The target is a GNAT family acetyltransferase from Parabasalia: MLRHLTVRPGRFSDGDFVKTQIIKLSLLAEGFKTMPKIRGIDETWKKIINDPKSPVFIAEENGKPVCACTTSLNYQLHRGGEVLYIQELSVDESARKSGAGKAILEALEKYCKEKGIVAIDLTQPPPKSGYDEIRNKFYQKNGYELTGMGRTKEFQHNFVFE

Our starting binder is a nanobody: EVQLVESGGGLVQAGGSLRLSCAASGSTSNLYAEGWYRQAPGKQRVVVASITSFFFTEYSNSVKGRFTISRDNAKNTVYLQMNSLKPEDTAVYYCWLELRNDAKYWGQGTQVTVSS

A model of the two together, with the target as the first chain:
Amino acid sequence: MLRHLTVRPGRFSDGDFVKTQIIKLSLLAEGFKTMPKIRGIDETWKKIINDPKSPVFIAEENGKPVCACTTSLNYQLHRGGEVLYIQELSVDESARKSGAGKAILEALEKYCKEKGIVAIDLTQPPPKSGYDEIRNKFYQKNGYELTGMGRTKEFQHNFVFE
Amino acid sequence: EVQLVESGGGLVQAGGSLRLSCAASGSTSNLYAEGWYRQAPGKQRVVVASITSFFFTEYSNSVKGRFTISRDNAKNTVYLQMNSLKPEDTAVYYCWLELRNDAKYWGQGTQVTVSS
Repeated sequence: MLRHLTVRPGRFSDGDFVKTQIIKLSLLAEGFKTMPKIRGIDETWKKIINDPKSPVFIAEENGKPVCACTTSLNYQLHRGGEVLYIQELSVDESARKSGAGKAILEALEKYCKEKGIVAIDLTQPPPKSGYDEIRNKFYQKNGYELTGMGRTKEFQHNFVFE
Repeated sequence: EVQLVESGGGLVQAGGSLRLSCAASGSTSNLYAEGWYRQAPGKQRVVVASITSFFFTEYSNSVKGRFTISRDNAKNTVYLQMNSLKPEDTAVYYCWLELRNDAKYWGQGTQVTVSS
């Protein structure tokens, strides 16, 4: 049950929580052995917060942030509208199995309906650990279907280890 | 900068209703949340109701079921509909707005007085 969970917009002062969650998510998703640093994360956070097309969603449990979701809004001609893209979704370790991830998805869906957004998209990276199955099951059980392949060409590699 | 202009306060008998309005001017395209606080004589300012830019509302326990917060985006105005007013609701009501960059703004306050 989600009775103790609330979801709100993110704001600049959420930066320490959000950046920490994204670094932890990157550690797990990339299979790194040590905690990375992300070059440019602070400047990117400032850009996200100042961009109305980059909504941030924070789930709280008893007033404490426990889940962060970064998103972007893009127009897609073949969809005839705006699409919300889930960039990152990370549930803090302390709140796993609390329903915080589902609370975020429900808030995204409410936001989309209110704004007339026509779809929610996301891309999962290729499997590098056992955590990909948990993420796949989470999205599938919440109605997110696989629709295609992703491709990437990297021009800068901003994970650093110092 | 954002400026907030409150209206709708006044004197009303217990059981009556008032509607407070708070019009925002300036750039609010990056809204985080807005709402109402109140301050009774000799007390600290406390939250009454809020609404986020994601349309989620929250109410203090003392006003749940009696007060309703809403927003008219076209007029850039937030409202507080206050029904079933009690003498305990007597206070100065302050409109409040926060942007996602943590900038915070307050109105000058409007007096609400509920007589028995």

The site centres on the target's stretch from Val7 to Ser13, flanked by Ile48 to Phe57 and a helix bearing Tyr111 and Glu114. Numbering is sequential along each chain, with no antibody scheme. Every structure and outcome here is computed, and none has been tested experimentally. We compare each variant with the reference, the best design so far.

Binder Asn30 hydrogen-bonds to target Ile49, Ser53 grazes target Pro9, Phe54 nestles among target residues including Pro9, Phe57 and Tyr111, and Arg100 bonds to the target backbone at Phe12, Ile48, Asp51 and Ser54. With N30R, S53P, F54M and R100I, does the binder become less sticky? Yes, far less, the prediction says. No reliable pose emerges. Isoleucine cannot reproduce arginine's side-chain hydrogen bonds, which is one plausible cause.

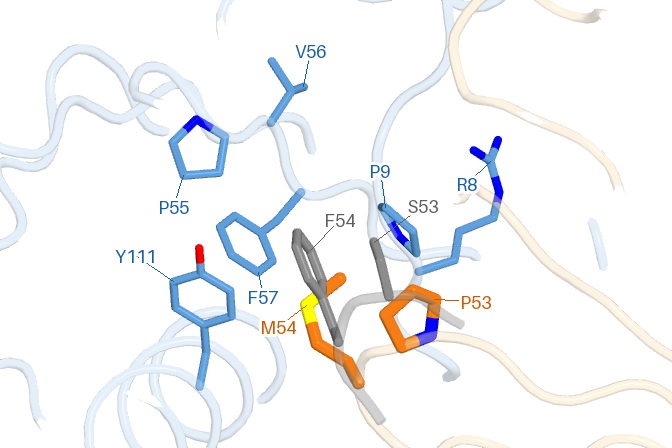
F54M and S53P near target Pro9, Phe57 and Tyr111, with old side chains gray, new ones orange and target residues blue. Each close-up shows one of several predicted models, with close polar atoms joined by dashes; the text follows the consensus of the predictions, so the two can differ.

Binder Tyr32 lies across target Pro9, Gly10 and Arg11, and Phe55 rests on target Glu114 and Lys115. If we make Y32W and F55Y, plus F54L and R100Y, do we lose affinity? Yes, predicted affinity falls steeply. The binder's placement becomes uncertain, perhaps because its well-connected Phe54 and Arg100 are again both gone.

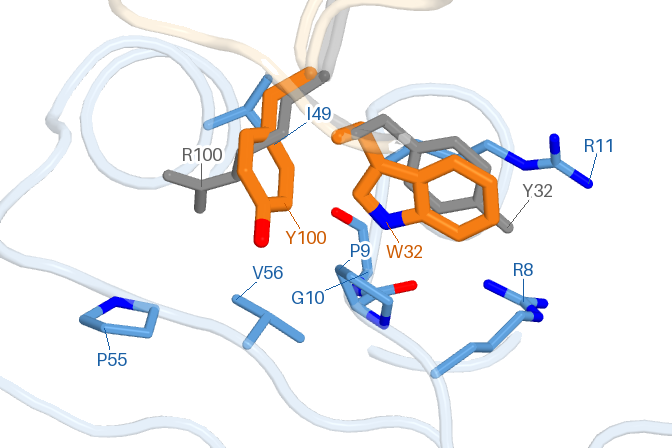
R100Y and Y32W, overlaid on the reference pose, near target Pro9, Arg11 and Ile49.

Binder Asp102 touches target Phe12 and hydrogen-bonds to Ser13. Could D102F, with S53E, F54K and F55Y, weaken the interaction? Yes, it is expected to weaken greatly. We have no trustworthy pose, but phenylalanine cannot make aspartate's polar bonds, and lysine probably suits the target's aromatic patch poorly.

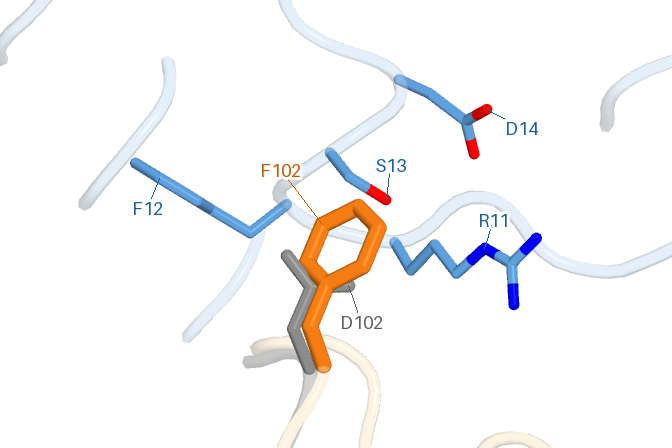
D102F, overlaid on the reference pose, near target Phe12 and Ser13.

Recall that binder Asn30 bonds to target Ile49, and Phe55 meets the target helix. With just N30S and F55Y, is the binder less sticky? Yes, it is modelled as less sticky. Ser30 makes no lasting contact, and Tyr55 keeps target Glu114 but loses Lys115. Either loss could be responsible.

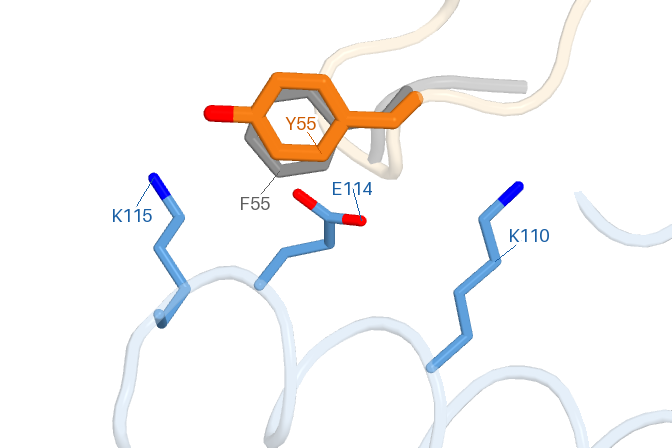
F55Y beside target Lys110, Glu114 and Lys115.

Binder Phe56 touches target Val7, Ala107 and Lys110, while Glu98 forms a salt bridge with target Arg11. If we make F56L and E98S, plus F55E and D102T, do we lose affinity? No, predicted affinity is about the same, and the reference stays.

Glu55 and Ser98 hold nothing steadily, Leu56 meets target Arg8, and Thr102 keeps target Phe12. New hydrogen bonds, from Tyr32 to target Arg11 and Asn101 to target Asn50, may compensate for the losses.

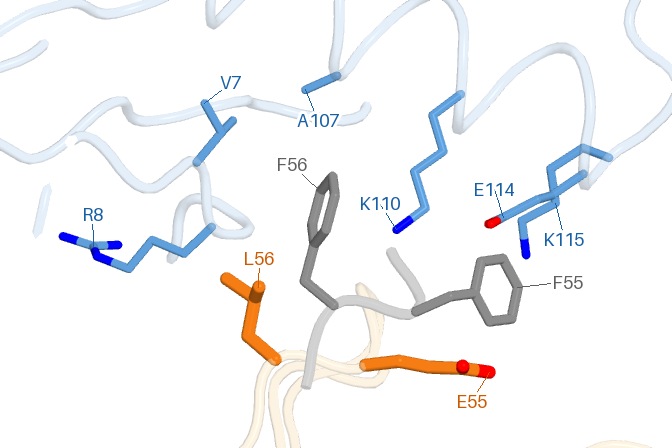
F56L and F55E near target Arg8, Lys110 and Glu114.

Binder Thr52 rests on target Pro9, and Asn101 brushes target Phe12, Ile49 and Asn50. Could T52D and N101S weaken the interaction? Unlikely; they are predicted to strengthen it, and this becomes the reference. Asp52 still meets target Pro9, and Ser101 remains marginal, so the contacts do not explain the gain.

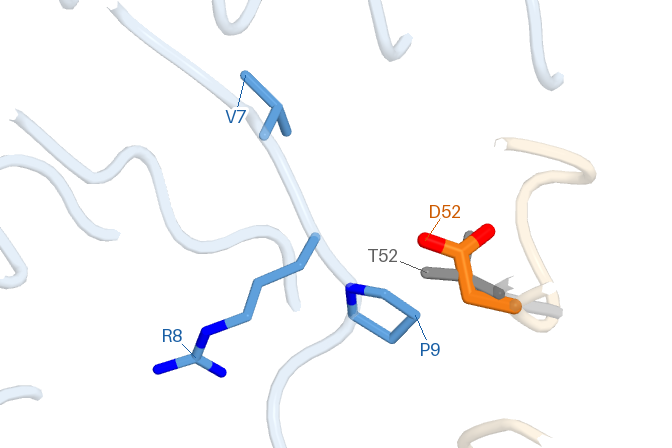
T52D beside target Val7, Arg8 and Pro9.

Binder Ser29 only skims target Pro52. With S29A, S53R, S101G and D102W, does the binder become less sticky? Yes, much less, by prediction. No dependable pose remains. Bulky arginine and tryptophan may crowd the target around Pro9 and Ser13.

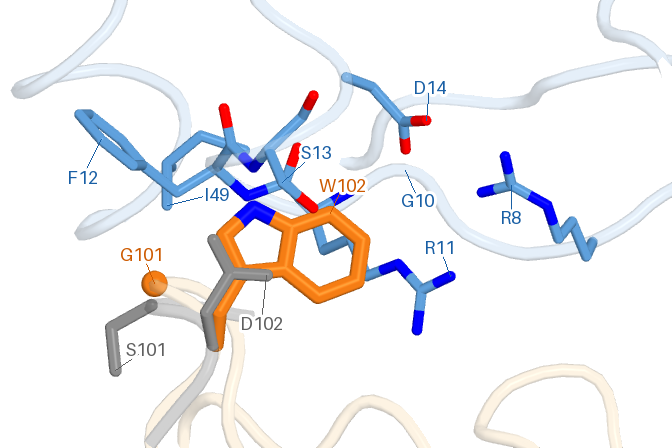
D102W and S101G, overlaid on the reference pose, near target Phe12, Ser13 and Ile49.

The reference still has Asn30 on target Ile49, Phe56 on target Ala107 and Lys110, and Glu98 on target Arg11. If we make S29A, N30T, F56G and E98Q, do we lose affinity? No, we gain predicted affinity, and all four mutations enter the reference.

Ala29 and Thr30 now sit against target Pro52, with Thr30 also reaching Asn50. Gly56 loses contact and Gln98 merely grazes target Arg11. Small methyl-bearing side chains suit a proline ring, so that packing may outweigh what is lost.

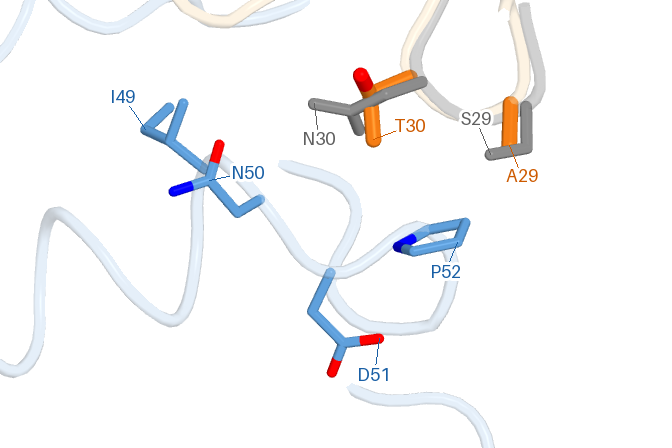
N30T and S29A beside target Ile49 through Pro52.

Binder Glu34 and Thr57 have no steady partners, while Phe55 and Gln98 lightly touch target Glu114 and Arg11, respectively. Could E34I, F55G, T57I and Q98R weaken the interaction? Unlikely; it is expected to stay similar, so we keep the reference. Arg98 lies against target Arg11 despite their like charges, a cost perhaps offset by a new salt bridge from binder Asp102 to that same Arg11.

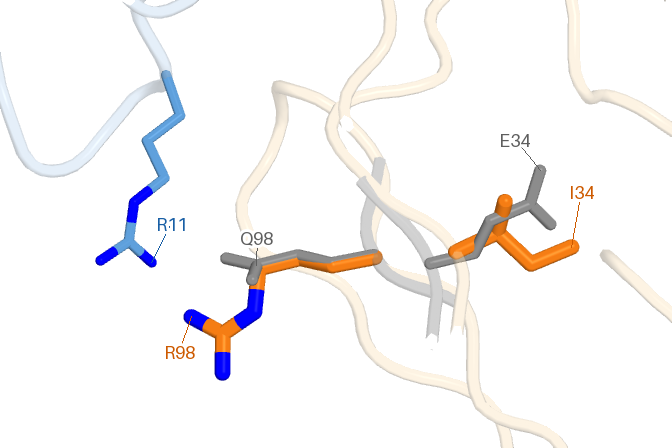
Q98R and E34I with target Arg11.

Binder Thr30 contacts target Asn50 and Pro52, and Tyr32 covers target Pro9 through Arg11. With T30E and Y32W, is the binder less sticky? Yes, its computed grip is weaker.

Trp32 gains target Arg8 and a bond to the Pro9 backbone but leaves Gly10, and Glu30 keeps only target Pro52. Ala29 loses its packing, and Arg100 its bond to target Ile48. The larger side chains may unsettle their neighbours.

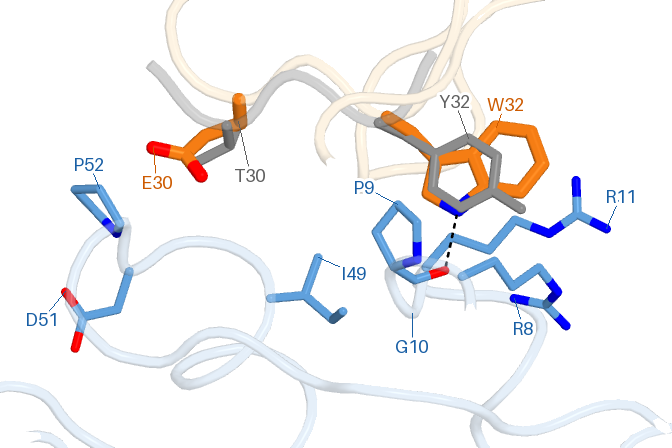
Y32W and T30E near target Pro9, Arg11 and Pro52.

Binder Tyr32, Ser53 and Phe54 surround target Pro9, while Arg100 holds the target backbone. If we make Y32L, S53L, F54I and R100N, do we lose affinity? Yes, modelled affinity drops sharply. The binder cannot be placed with confidence, plausibly because it gives up both rings and arginine's reach together.

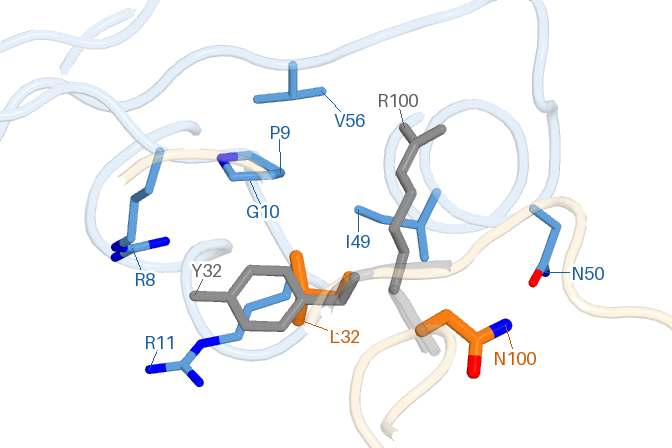
R100N and Y32L, overlaid on the reference pose, near target Pro9, Arg11 and Ile49.

Binder Phe55 hardly reaches target Glu114, and Glu58, Ala103 and Lys104 make no sustained contact. Could F55G, E58K, A103E and K104E weaken the interaction? Unlikely; the prediction is stronger binding, and we adopt this reference.

None of the new residues holds the target, but Gln98 now hydrogen-bonds to target Arg11. A more negative CDR3 loop might suit that arginine, though the contacts cannot say which mutation helps.

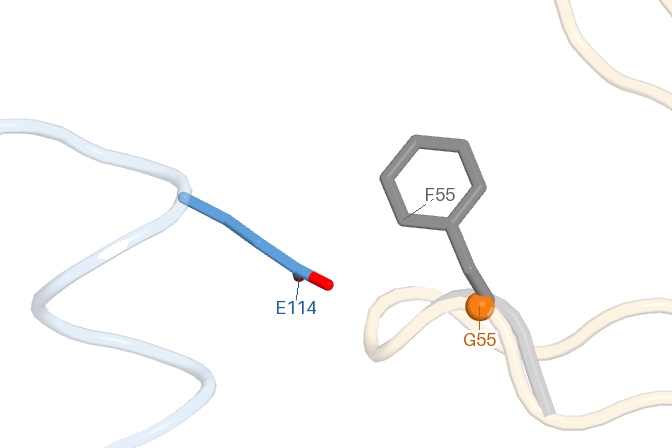
F55G beside target Glu114.

Binder Thr28, Thr57 and Glu103 lack steady contacts, and Ser53 grazes target Pro9. With T28I, S53A, T57I and E103A, does the binder become less sticky? No, it is predicted to be about equally sticky, and the reference stands. The contacts are unchanged, suggesting that the hydroxyl of Ser53 is dispensable.

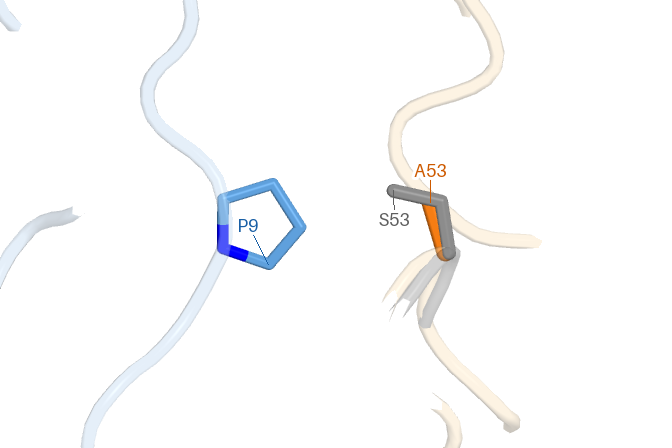
S53A beside target Pro9.

Binder Ala29 meets target Pro52, Tyr32 and Gln98 share target Arg11, and Asp102 bonds to target Ser13. If we make A29G, Y32E, Q98K and D102G, do we lose affinity? Yes, the expected loss is large. No convincing pose appears, probably because packing and hydrogen-bonding groups are removed together.

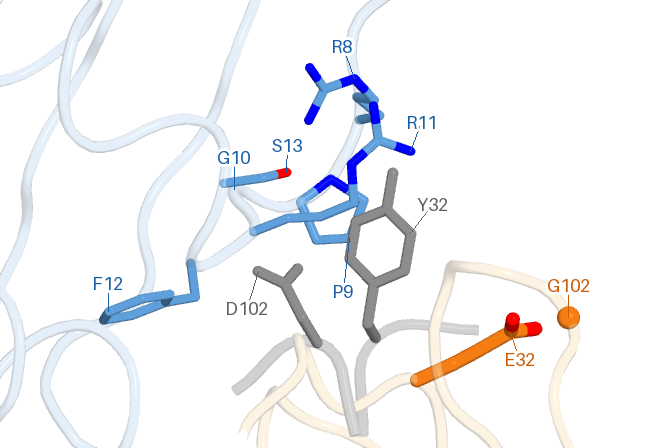
Y32E and D102G along target Arg8 through Ser13.

Binder Tyr32 and Phe54 both press on target Pro9. Could Y32V and F54M weaken the interaction? Yes, they are predicted to weaken it.

Val32 misses target Gly10, and Met54 gains target Val7 but loses Tyr111. Binder Thr30, Gln98 and Asp102 also shed contacts, although Asp102 gains a salt bridge to target Arg11. Flat rings seem to fit here better than other hydrophobic shapes.

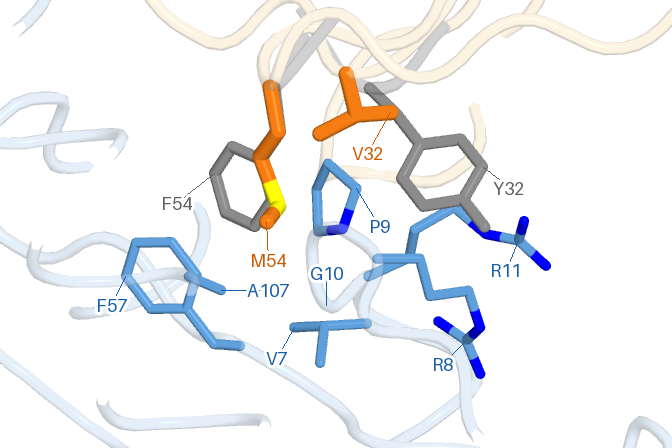
F54M and Y32V near target Val7 through Arg11 and Phe57.

Binder Ala29 and Thr30 lean on target Pro52, while Tyr32 and Ser53 border target Pro9. With A29Q, T30S, Y32K and S53L, is the binder less sticky? Yes, it is computed to be far less so. Without a credible pose we can only infer why, but Lys32 would replace a ring with a positive charge near target Arg11.

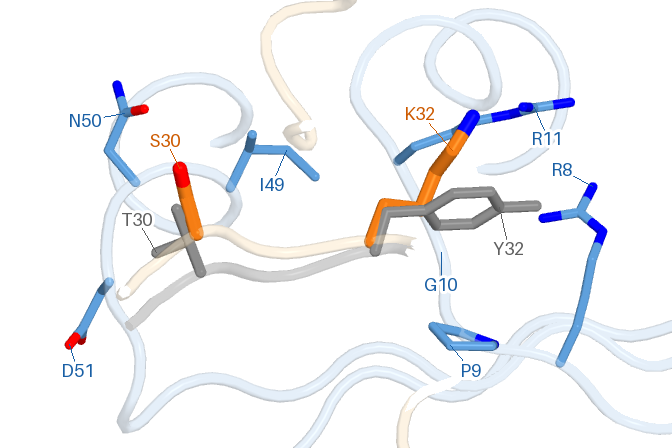
Y32K and T30S, overlaid on the reference pose, near target Pro9, Arg11 and Asn50.

Binder Asp52 shares target Pro9 with Phe54. If we make D52W and F54W, plus T30N and D102L, do we lose affinity? Yes, predicted affinity plunges. The pose is unresolved; paired tryptophans may overfill the space, and Leu102 offers target Ser13 no polar side chain.

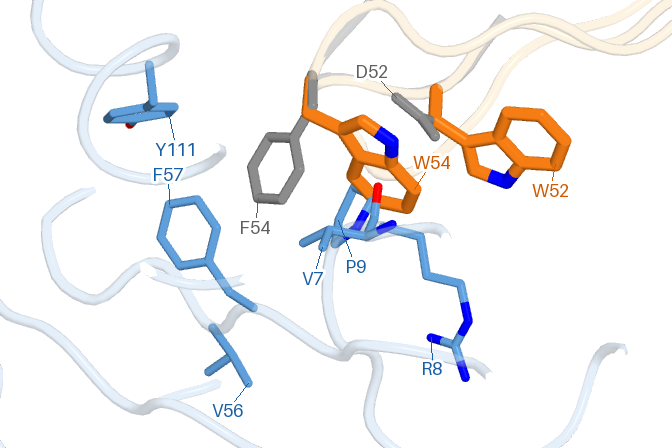
F54W and D52W, overlaid on the reference pose, near target Pro9, Phe57 and Tyr111.

Consider binder Asp52 and Ser53 again, both beside target Pro9. Could D52H and S53A, with the outlying T28I and E103A, weaken the interaction? Unlikely; modelled binding stays similar, and the reference remains. His52 keeps target Pro9, adds Arg8 and bonds to the Val7 backbone, so extra contacts need not bring a gain.

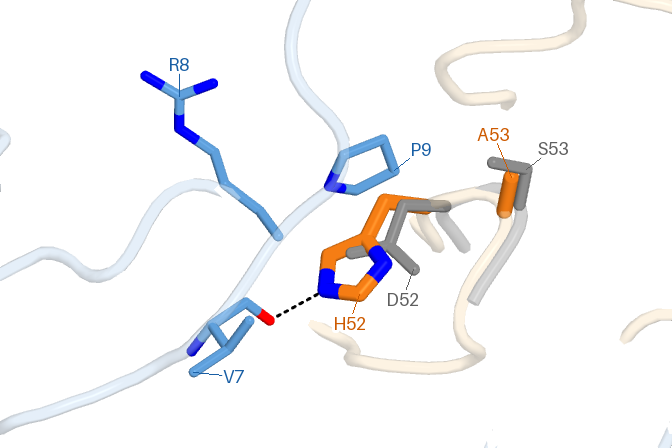
D52H and S53A beside target Val7, Arg8 and Pro9.

The best design overall carries S29A, N30T, T52D, F55G, F56G, E58K, E98Q, N101S, A103E and K104E. It has a confidently modelled interface and is predicted to bind far better than the start: EVQLVESGGGLVQAGGSLRLSCAASGSTATLYAEGWYRQAPGKQRVVVASIDSFGGTKYSNSVKGRFTISRDNAKNTVYLQMNSLKPEDTAVYYCWLQLRSDEEYWGQGTQVTVSS

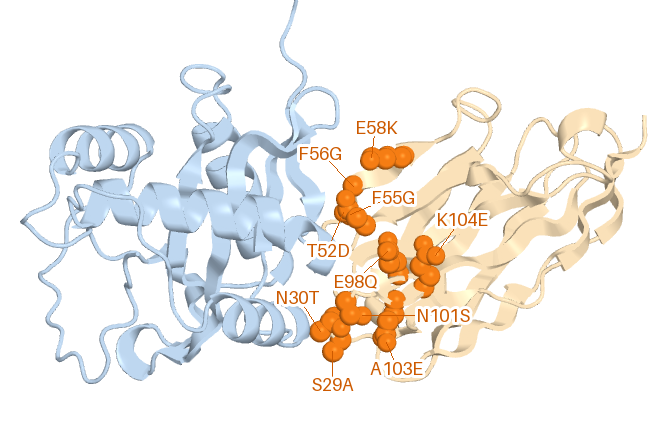
The final complex, with the target pale blue, the binder pale orange and mutated side chains as orange spheres.

What, then, does this target want? The predictions favor the binder's Tyr32 and Phe54 rings around target Pro9, Arg100 reaching the target backbone, and a small polar residue at 102 beside target Phe12 and Ser13. They also favor compact side chains at binder positions 29 and 30 against target Pro52, and accept neutral Gln98 at target Arg11. Binder position 52 takes aspartate or histidine, and 55 and 56 need no rings.

Because mutations always come in groups, each preference is an inference. Still, the predictions argue against replacing the binder's Tyr32, Phe54 or Arg100, putting large side chains at 53, or placing bulky hydrophobic ones at 102.